# Design review: a minibinder against Salmonella helicase IV

The target was helicase IV from Salmonella enterica I.

Target sequence: MTLLDESQLDALLDKLSGYAKEDERILVLARYHHLKPASLQKAATRWPKLQIDFMTIHASKGQQADYVILVGLQEGNDGFPAPARESIMESALLPQVKDFPDAEERRLLYVALTRARARVWLLFNKDNPSRFVEALKQLDVPVARKP

Starting binder sequence: HKKKKKKKKKKKKAIIKATREFIRASRKKPLSEKEFKKLFKSFVREMKKAGLSKKAIKRLKKAGKDIASNADIEAFVAAIILLAQ

This is the structural model for those sequences.
């Protein structure tokens, strides 16, 4: 598992074109659907030998891939973890616990990290990193400049 | 109150240390299934000593039985430890 700056997505897919097998699946995951990387719109042209799918982490439950690329590890309103107020309907139905959104977000991180049969890359915004990035660095997860 | 905070901080440090040692050892070389099982048992023992809950230890043991030698072990272990916090 490797932490990688989000600017390196295309370079990672270029590298995977060189060593991924034709029957191997690449799953790109994000917390929200609108975080789908723009370069994936041309994926069939740019990486024709790769099997690349995009979905939300929630939609990925029960699925598996050979390689997982998690994107959107940033702070902010559409970040991962989400701000405490993102699930206000769900918070209204449950006991008032400020840790609940982080607990739900940690479960989503577990789902994302466990979809891969072979390898996971975690793409983060180096200028606005998610607090999950610091937690993973504390567990000695390597940070790379290049794929 | 101070006693609880100091105990929780010491527990967190021990968990992080043992997790780092496991991850480092698993990256040094490819491991046979036998070598991985030995390393993982040692890691589970350190997690018990660090005070990981009985429920978290059960999840960790179940996960260790399902990990193939070609799985992303770091991702799996990191996910479980983050859930336990």
């Amino acid at each position: 598992m490797t932490l990688l700056d989000e600017s390196q997505l295309d370079a990672l897919l270029d590298k995977l074109s060189g060593y991924a097998k034709e029957d191997e699946r690449i799953l790109v995951l994000a917390r929200y659907h609108h975080l789908k990387p723009a370069s994936l719109q041309k994926a069939a042209t740019r990486w024709p030998k790769l099997q690349i799918d995009f979905m939300t982490i929630h939609a990925s439950k029960g699925q598996q891939a050979d390689y997982v690329i998690l994107v959107g590890l940033q702070e902010g309103n559409d970040g991962f973890p989400a701000p405490a107020r993102e699930s206000i309907m769900e918070s209204a139905l449950l006991p008032q616990v400020k840790d609940f959104p982080d607990a739900e977000e940690r479960r989503l991180l577990y789902v994302a990290l466990t979809r891969a049969r072979a390898r996971v890359w975690l793409l983060f915004n180096k200028d606005n990193p998610s607090r999950f990035v610091e937690a993973l660095k504390q567990l000695d997860v390597p940070v790379a400049r290049k794929p | 109150h101070k006693k609880k905070k100091k105990k929780k901080k010491k527990k967190k440090k021990a968990i992080i240390k043992a997790t780092r040692e496991f991850i480092r050892a698993s990256r040094k070389k490819p491991l046979s299934e036998k070598e991985f099982k030995k390393l993982f048992k040692s890691f589970v023992r350190e997690m018990k000593k660090a005070g990981l809950s009985k429920k978290a230890i059960k999840r960790l043991k179940k996960a260790g039985k399902d990990i193939a030698s070609n799985a992303d072990i770091e991702a799996f272990v990191a996910a479980i430890i983050l859930l336990a916090q």

All structures and binding outcomes described here were predicted by computation, and none was measured.

## The binder's fourth helix

The first candidate, A75Q, scored below the starting design. Binder A75 had rested against target M1, L113 and V120, and with glutamine there the model could not place the binder reliably. A longer, polar side chain probably fitted poorly among these nonpolar neighbours.

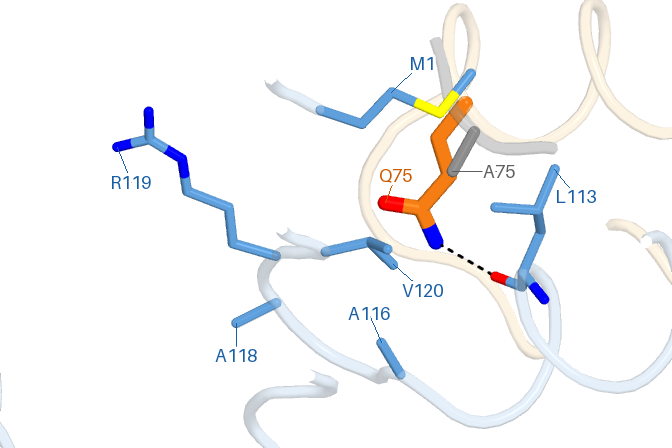
A75Q is shown with the old side chain in gray, the new one in orange, and target residues including M1, L113 and V120 in blue. In every panel, a dashed line is a polar contact in that particular model; only those that persist from model to model count as bonds in the text.

Computed binding also went down when E74D and A75V were made together. Binder E74 had hydrogen-bonded to the backbone of target M1, which the shorter aspartate might not reach. No dependable complex emerged, and this candidate could not separate the two effects.

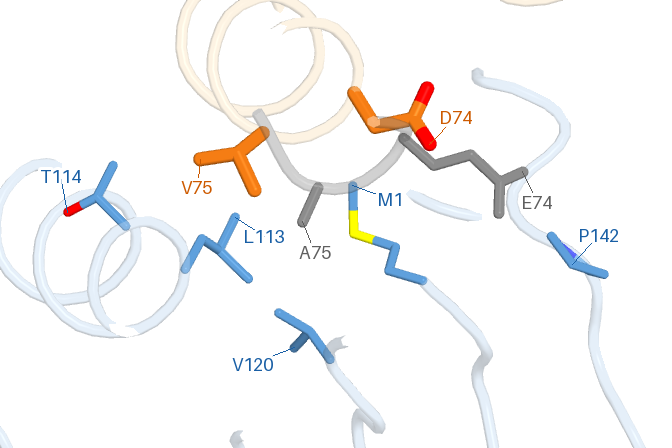
E74D and A75V are shown near target M1, L113, T114 and V120.

A75V alone was less likely to bind than the starting design, by the model, and its placement was again uncertain. Valine is nonpolar like target M1, L113 and V120, so its loss alongside glutamine's suggested a limit on size at binder position 75.

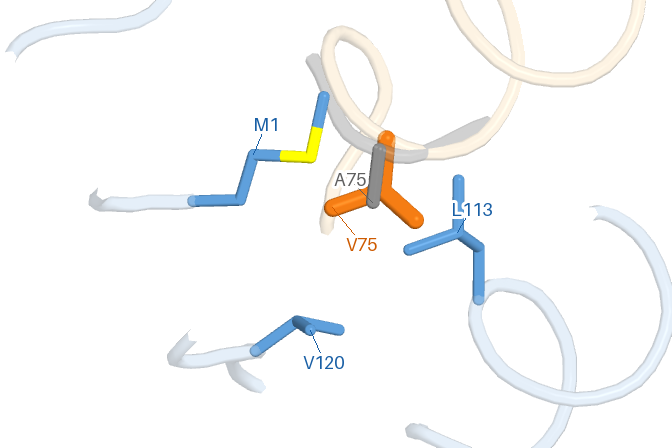
A75V is shown beside target M1, L113 and V120.

With I80R, the binder scored below the starting design. Its isoleucine had only grazed target Y110, and the arginine variant had no trustworthy bound structure. A long, charged side chain may have been hard to accommodate, but so light a contact explained little.

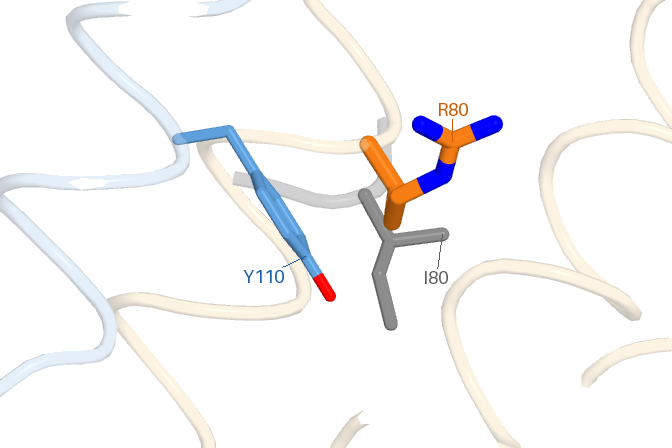
I80R is shown next to target Y110.

L83M sent computed binding up sharply and became the best design so far. The leucine had lain against target R106, R107 and Y110, and methionine kept the latter two. Elsewhere, binder L82 gained contact with target A135, while binder I81 lost target L139. The flexible, unbranched methionine may have let the helix settle better, although these shifts did not clearly account for so large a gain.

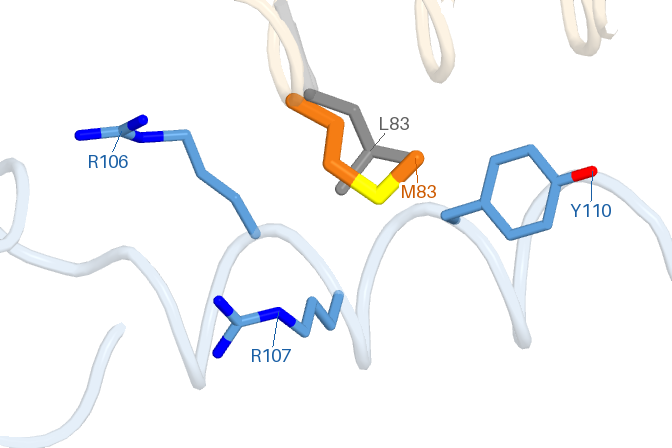
L83M is shown with target R106, R107 and Y110.

## The loop before the fourth helix

I67V, added to the L83M design, scored far below it. Binder I67 had made no lasting contact with the target, yet removing one methylene group left the complex uncertain. The isoleucine may have supported the binder's own fold, since interface contacts offered no explanation.

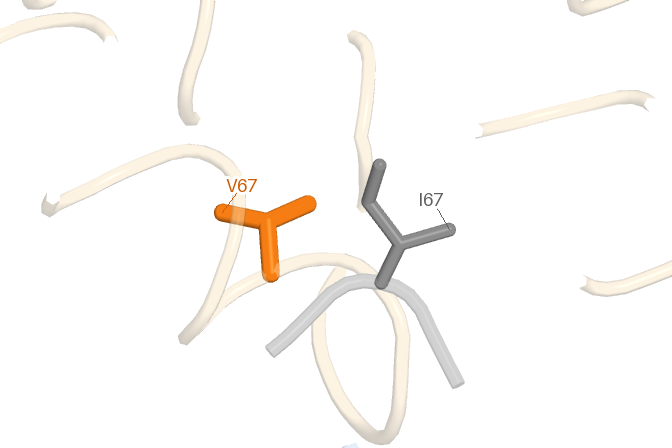
I67V is laid onto the earlier design's pose, with no target residue close enough to draw.

The model rated A71P much less likely to bind than the best design so far. The backbone of binder A71 had hydrogen-bonded to that of target R117, whereas the variant could not be positioned with confidence. Proline lacks an amide hydrogen and restricts backbone shape, either of which could have disrupted this pairing.

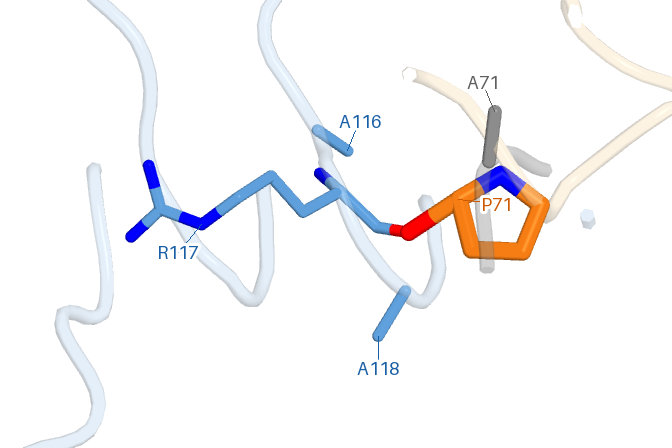
A71P is shown alongside target A116, R117 and A118.

Computed binding went down steeply with D72W. Binder D72 had hydrogen-bonded to the backbones of target M1 and V120 and nestled against both residues and R119. Tryptophan gave no reliable arrangement, plausibly because its bulky ring could not replace a small hydrogen-bond acceptor.

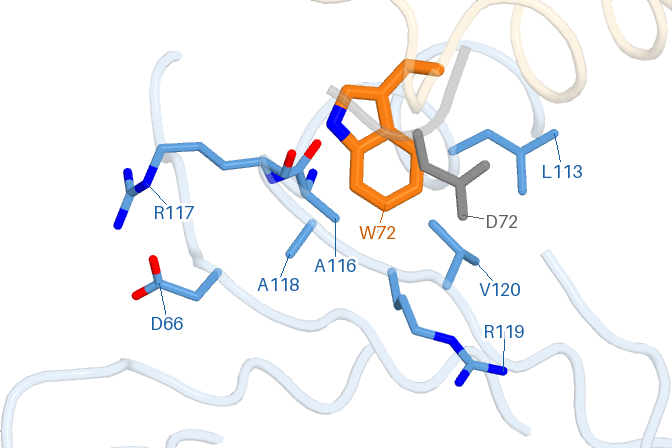
D72W is shown among target residues including R117, A118, R119 and V120.

## The middle of the fourth helix

F76R and A79G together scored above the L83M design, and both were carried forward. Binder F76 had leaned on target T114, while the arginine instead hydrogen-bonded to the backbone of target A116. Binder A79 had packed against target Y110 and L113, which glycine only brushed. The new bond, the extra room or both could have helped, as neither replacement was tried alone.

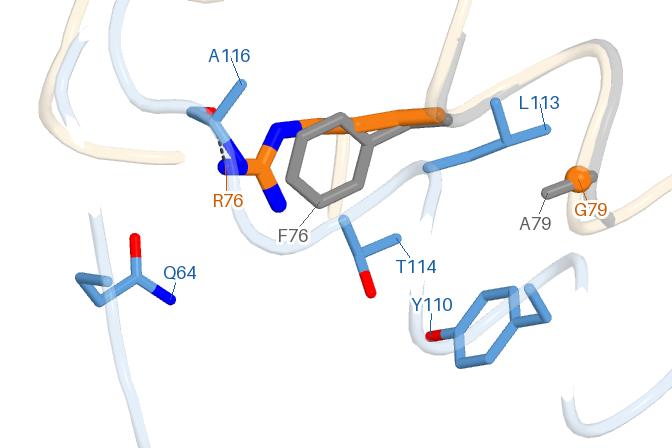
F76R and A79G are shown with target Y110, L113, T114 and A116.

## An outlying loop and the first helix

S53P left computed binding essentially unchanged and was not kept. Neither serine nor proline at this binder loop position held a contact with the target. Binder A75 picked up packing against target L113, without evident benefit.

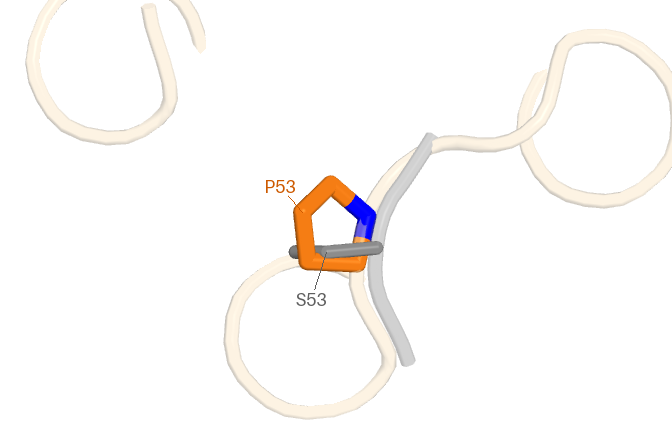
S53P is shown with no target residue within drawing distance.

In the first helix, R24A scored below the best design so far. Binder R24 had lain against target D140 and formed a salt bridge with it, and alanine did neither. Losing that charge pairing was the likely cost.

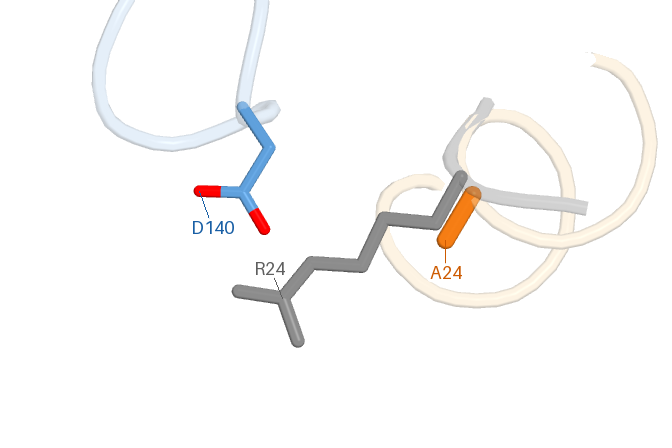
R24A is shown opposite target D140.

By the model, I23F made the binder more likely to bind, and this candidate became the best design so far. Both side chains met target L139, but the broader aromatic ring may have covered the leucine more fully. Binder R24 stopped packing against target D140, though their salt bridge remained.

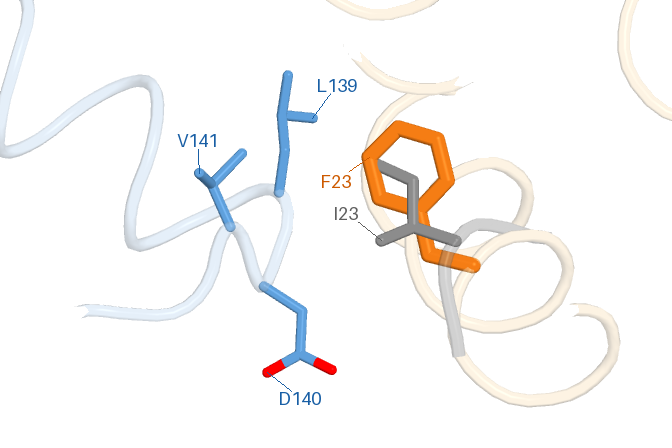
I23F is shown near target L139, D140 and V141.

E21T scored about level with the design carrying F23 and was set aside. Although it lay in the same binder helix, position 21 engaged the target with neither glutamate nor threonine, which probably explained why removing the charge mattered little.

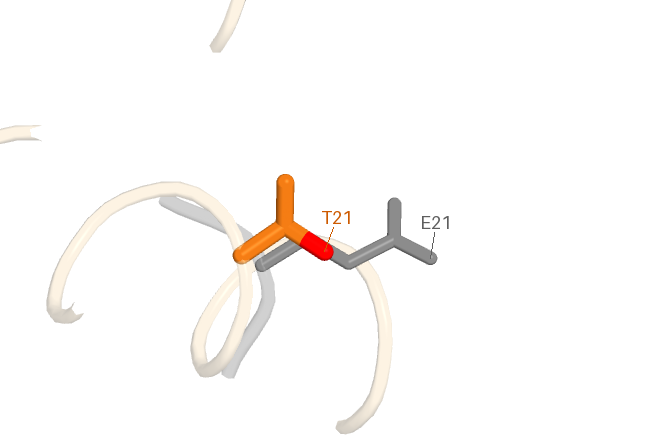
E21T is shown without target residues, none being near enough.

S53P was tried again, now alongside binder F23, and computed binding held steady. The loop residue still formed no persistent target contact, and stiffening it brought no apparent advantage. Serine stayed.

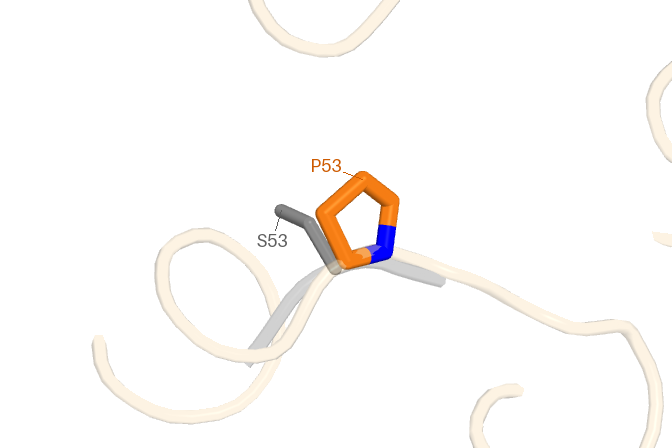
S53P is shown with no target residue close enough to appear.

## The two ends of the binder

Near the C terminus, M83F lowered computed binding. Methionine had touched target R107 and Y110, whereas phenylalanine lay against target R106, L109, L113, F132, A135 and L136. Binder R27 gained packing on target P142 but lost its salt bridge to D140. Binder A84 replaced I80 against target Y110, and binder L82 lost its backbone hydrogen bond to target R106. The rigid ring seemed to gain its wider hydrophobic contact by unsettling other parts of the interface, and methionine was retained.

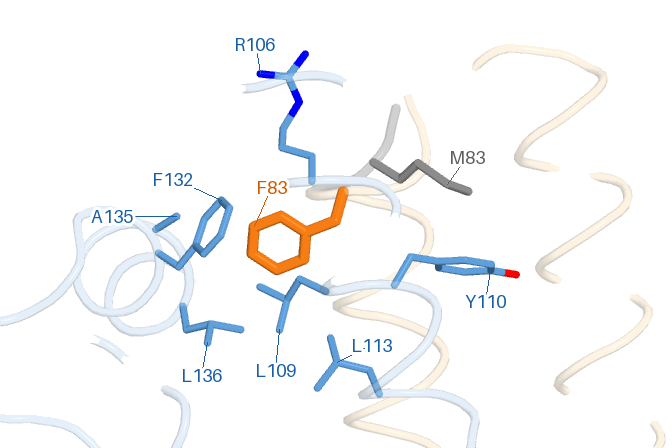
M83F is shown among target residues including R106, L109, Y110, F132 and L136.

Toward the N terminus, K8R scored about the same as the best design so far and was not adopted. The lysine had no regular partner on the target, and arginine merely skimmed target F100, apparently too lightly to matter.

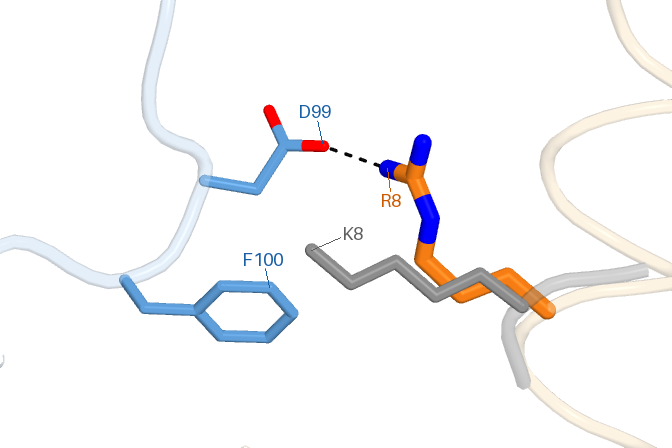
K8R is shown near target D99 and F100.

K11R was about as likely to bind as the best design so far, by the model. The replacement preserved a positive charge in the first helix, where neither side chain held on to the target, and it was not carried forward.

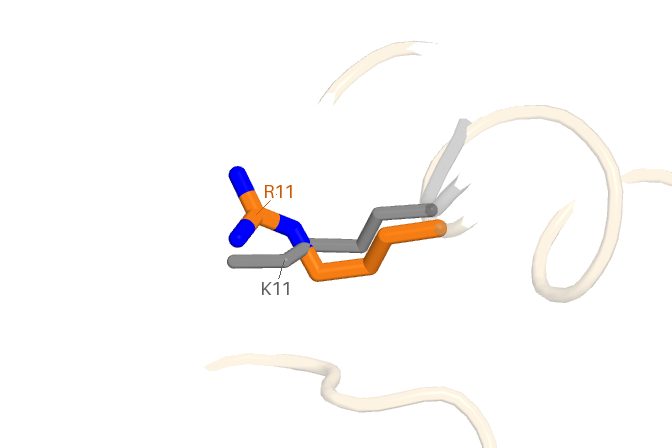
K11R is shown with no target residue in drawing range.

Computed binding was also much the same with Q85D, and glutamine was kept. The backbone of binder Q85 had hydrogen-bonded to target R106, which aspartate scarcely reached despite its complementary charge. Binder R76 also lost its bond to target A116, suggesting that these bonds were dispensable or that their loss was offset.

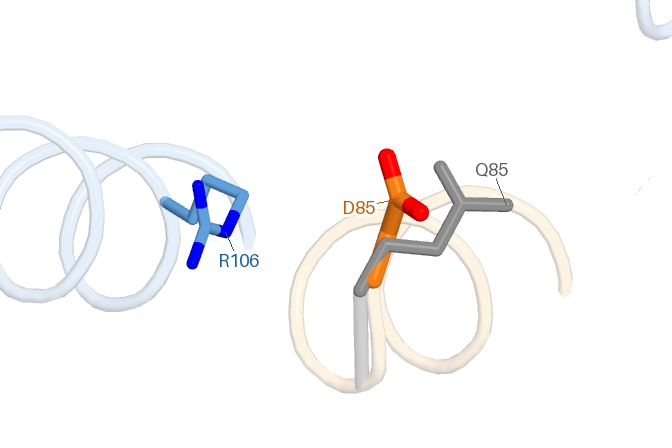
Q85D is shown beside target R106.

## The interface as a whole

The best design overall carried I23F, F76R, A79G and L83M. It scored far above the starting design, and its interface was predicted with confidence.

Final binder sequence: HKKKKKKKKKKKKAIIKATREFFRASRKKPLSEKEFKKLFKSFVREMKKAGLSKKAIKRLKKAGKDIASNADIEARVAGIILMAQ

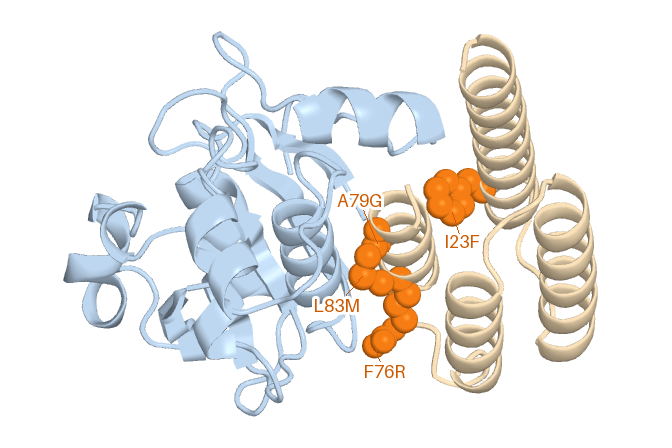
The whole final complex is shown with the target in pale blue, the binder in pale orange, and side chains that differ from the start as orange spheres.

The predictions favored nonpolar cover for target L139, supplied by binder I16, T19, F23, I81 and L82, with phenylalanine preferred to isoleucine at position 23. Beside that patch they favored positive charge: binder R24 and R27 formed salt bridges with target D140, while binder R20 hydrogen-bonded to the backbone of target Q138.

Around target M1 and R117 to V120, the model preferred the binder's small residues: alanine at 71, the hydrogen-bonding aspartate at 72 and alanine at 75. Arginine at 76 and glycine at 79 were supported only as a pair. Against target R107 and Y110, flexible methionine at binder position 83 gave the largest predicted gain.

The replacements to avoid, on these predictions, were larger side chains at binder positions 72 and 75, proline at 71, arginine at 80, phenylalanine at 83 and alanine at 24. Binder I67 was also best left intact, even though it had no stable contact with the target.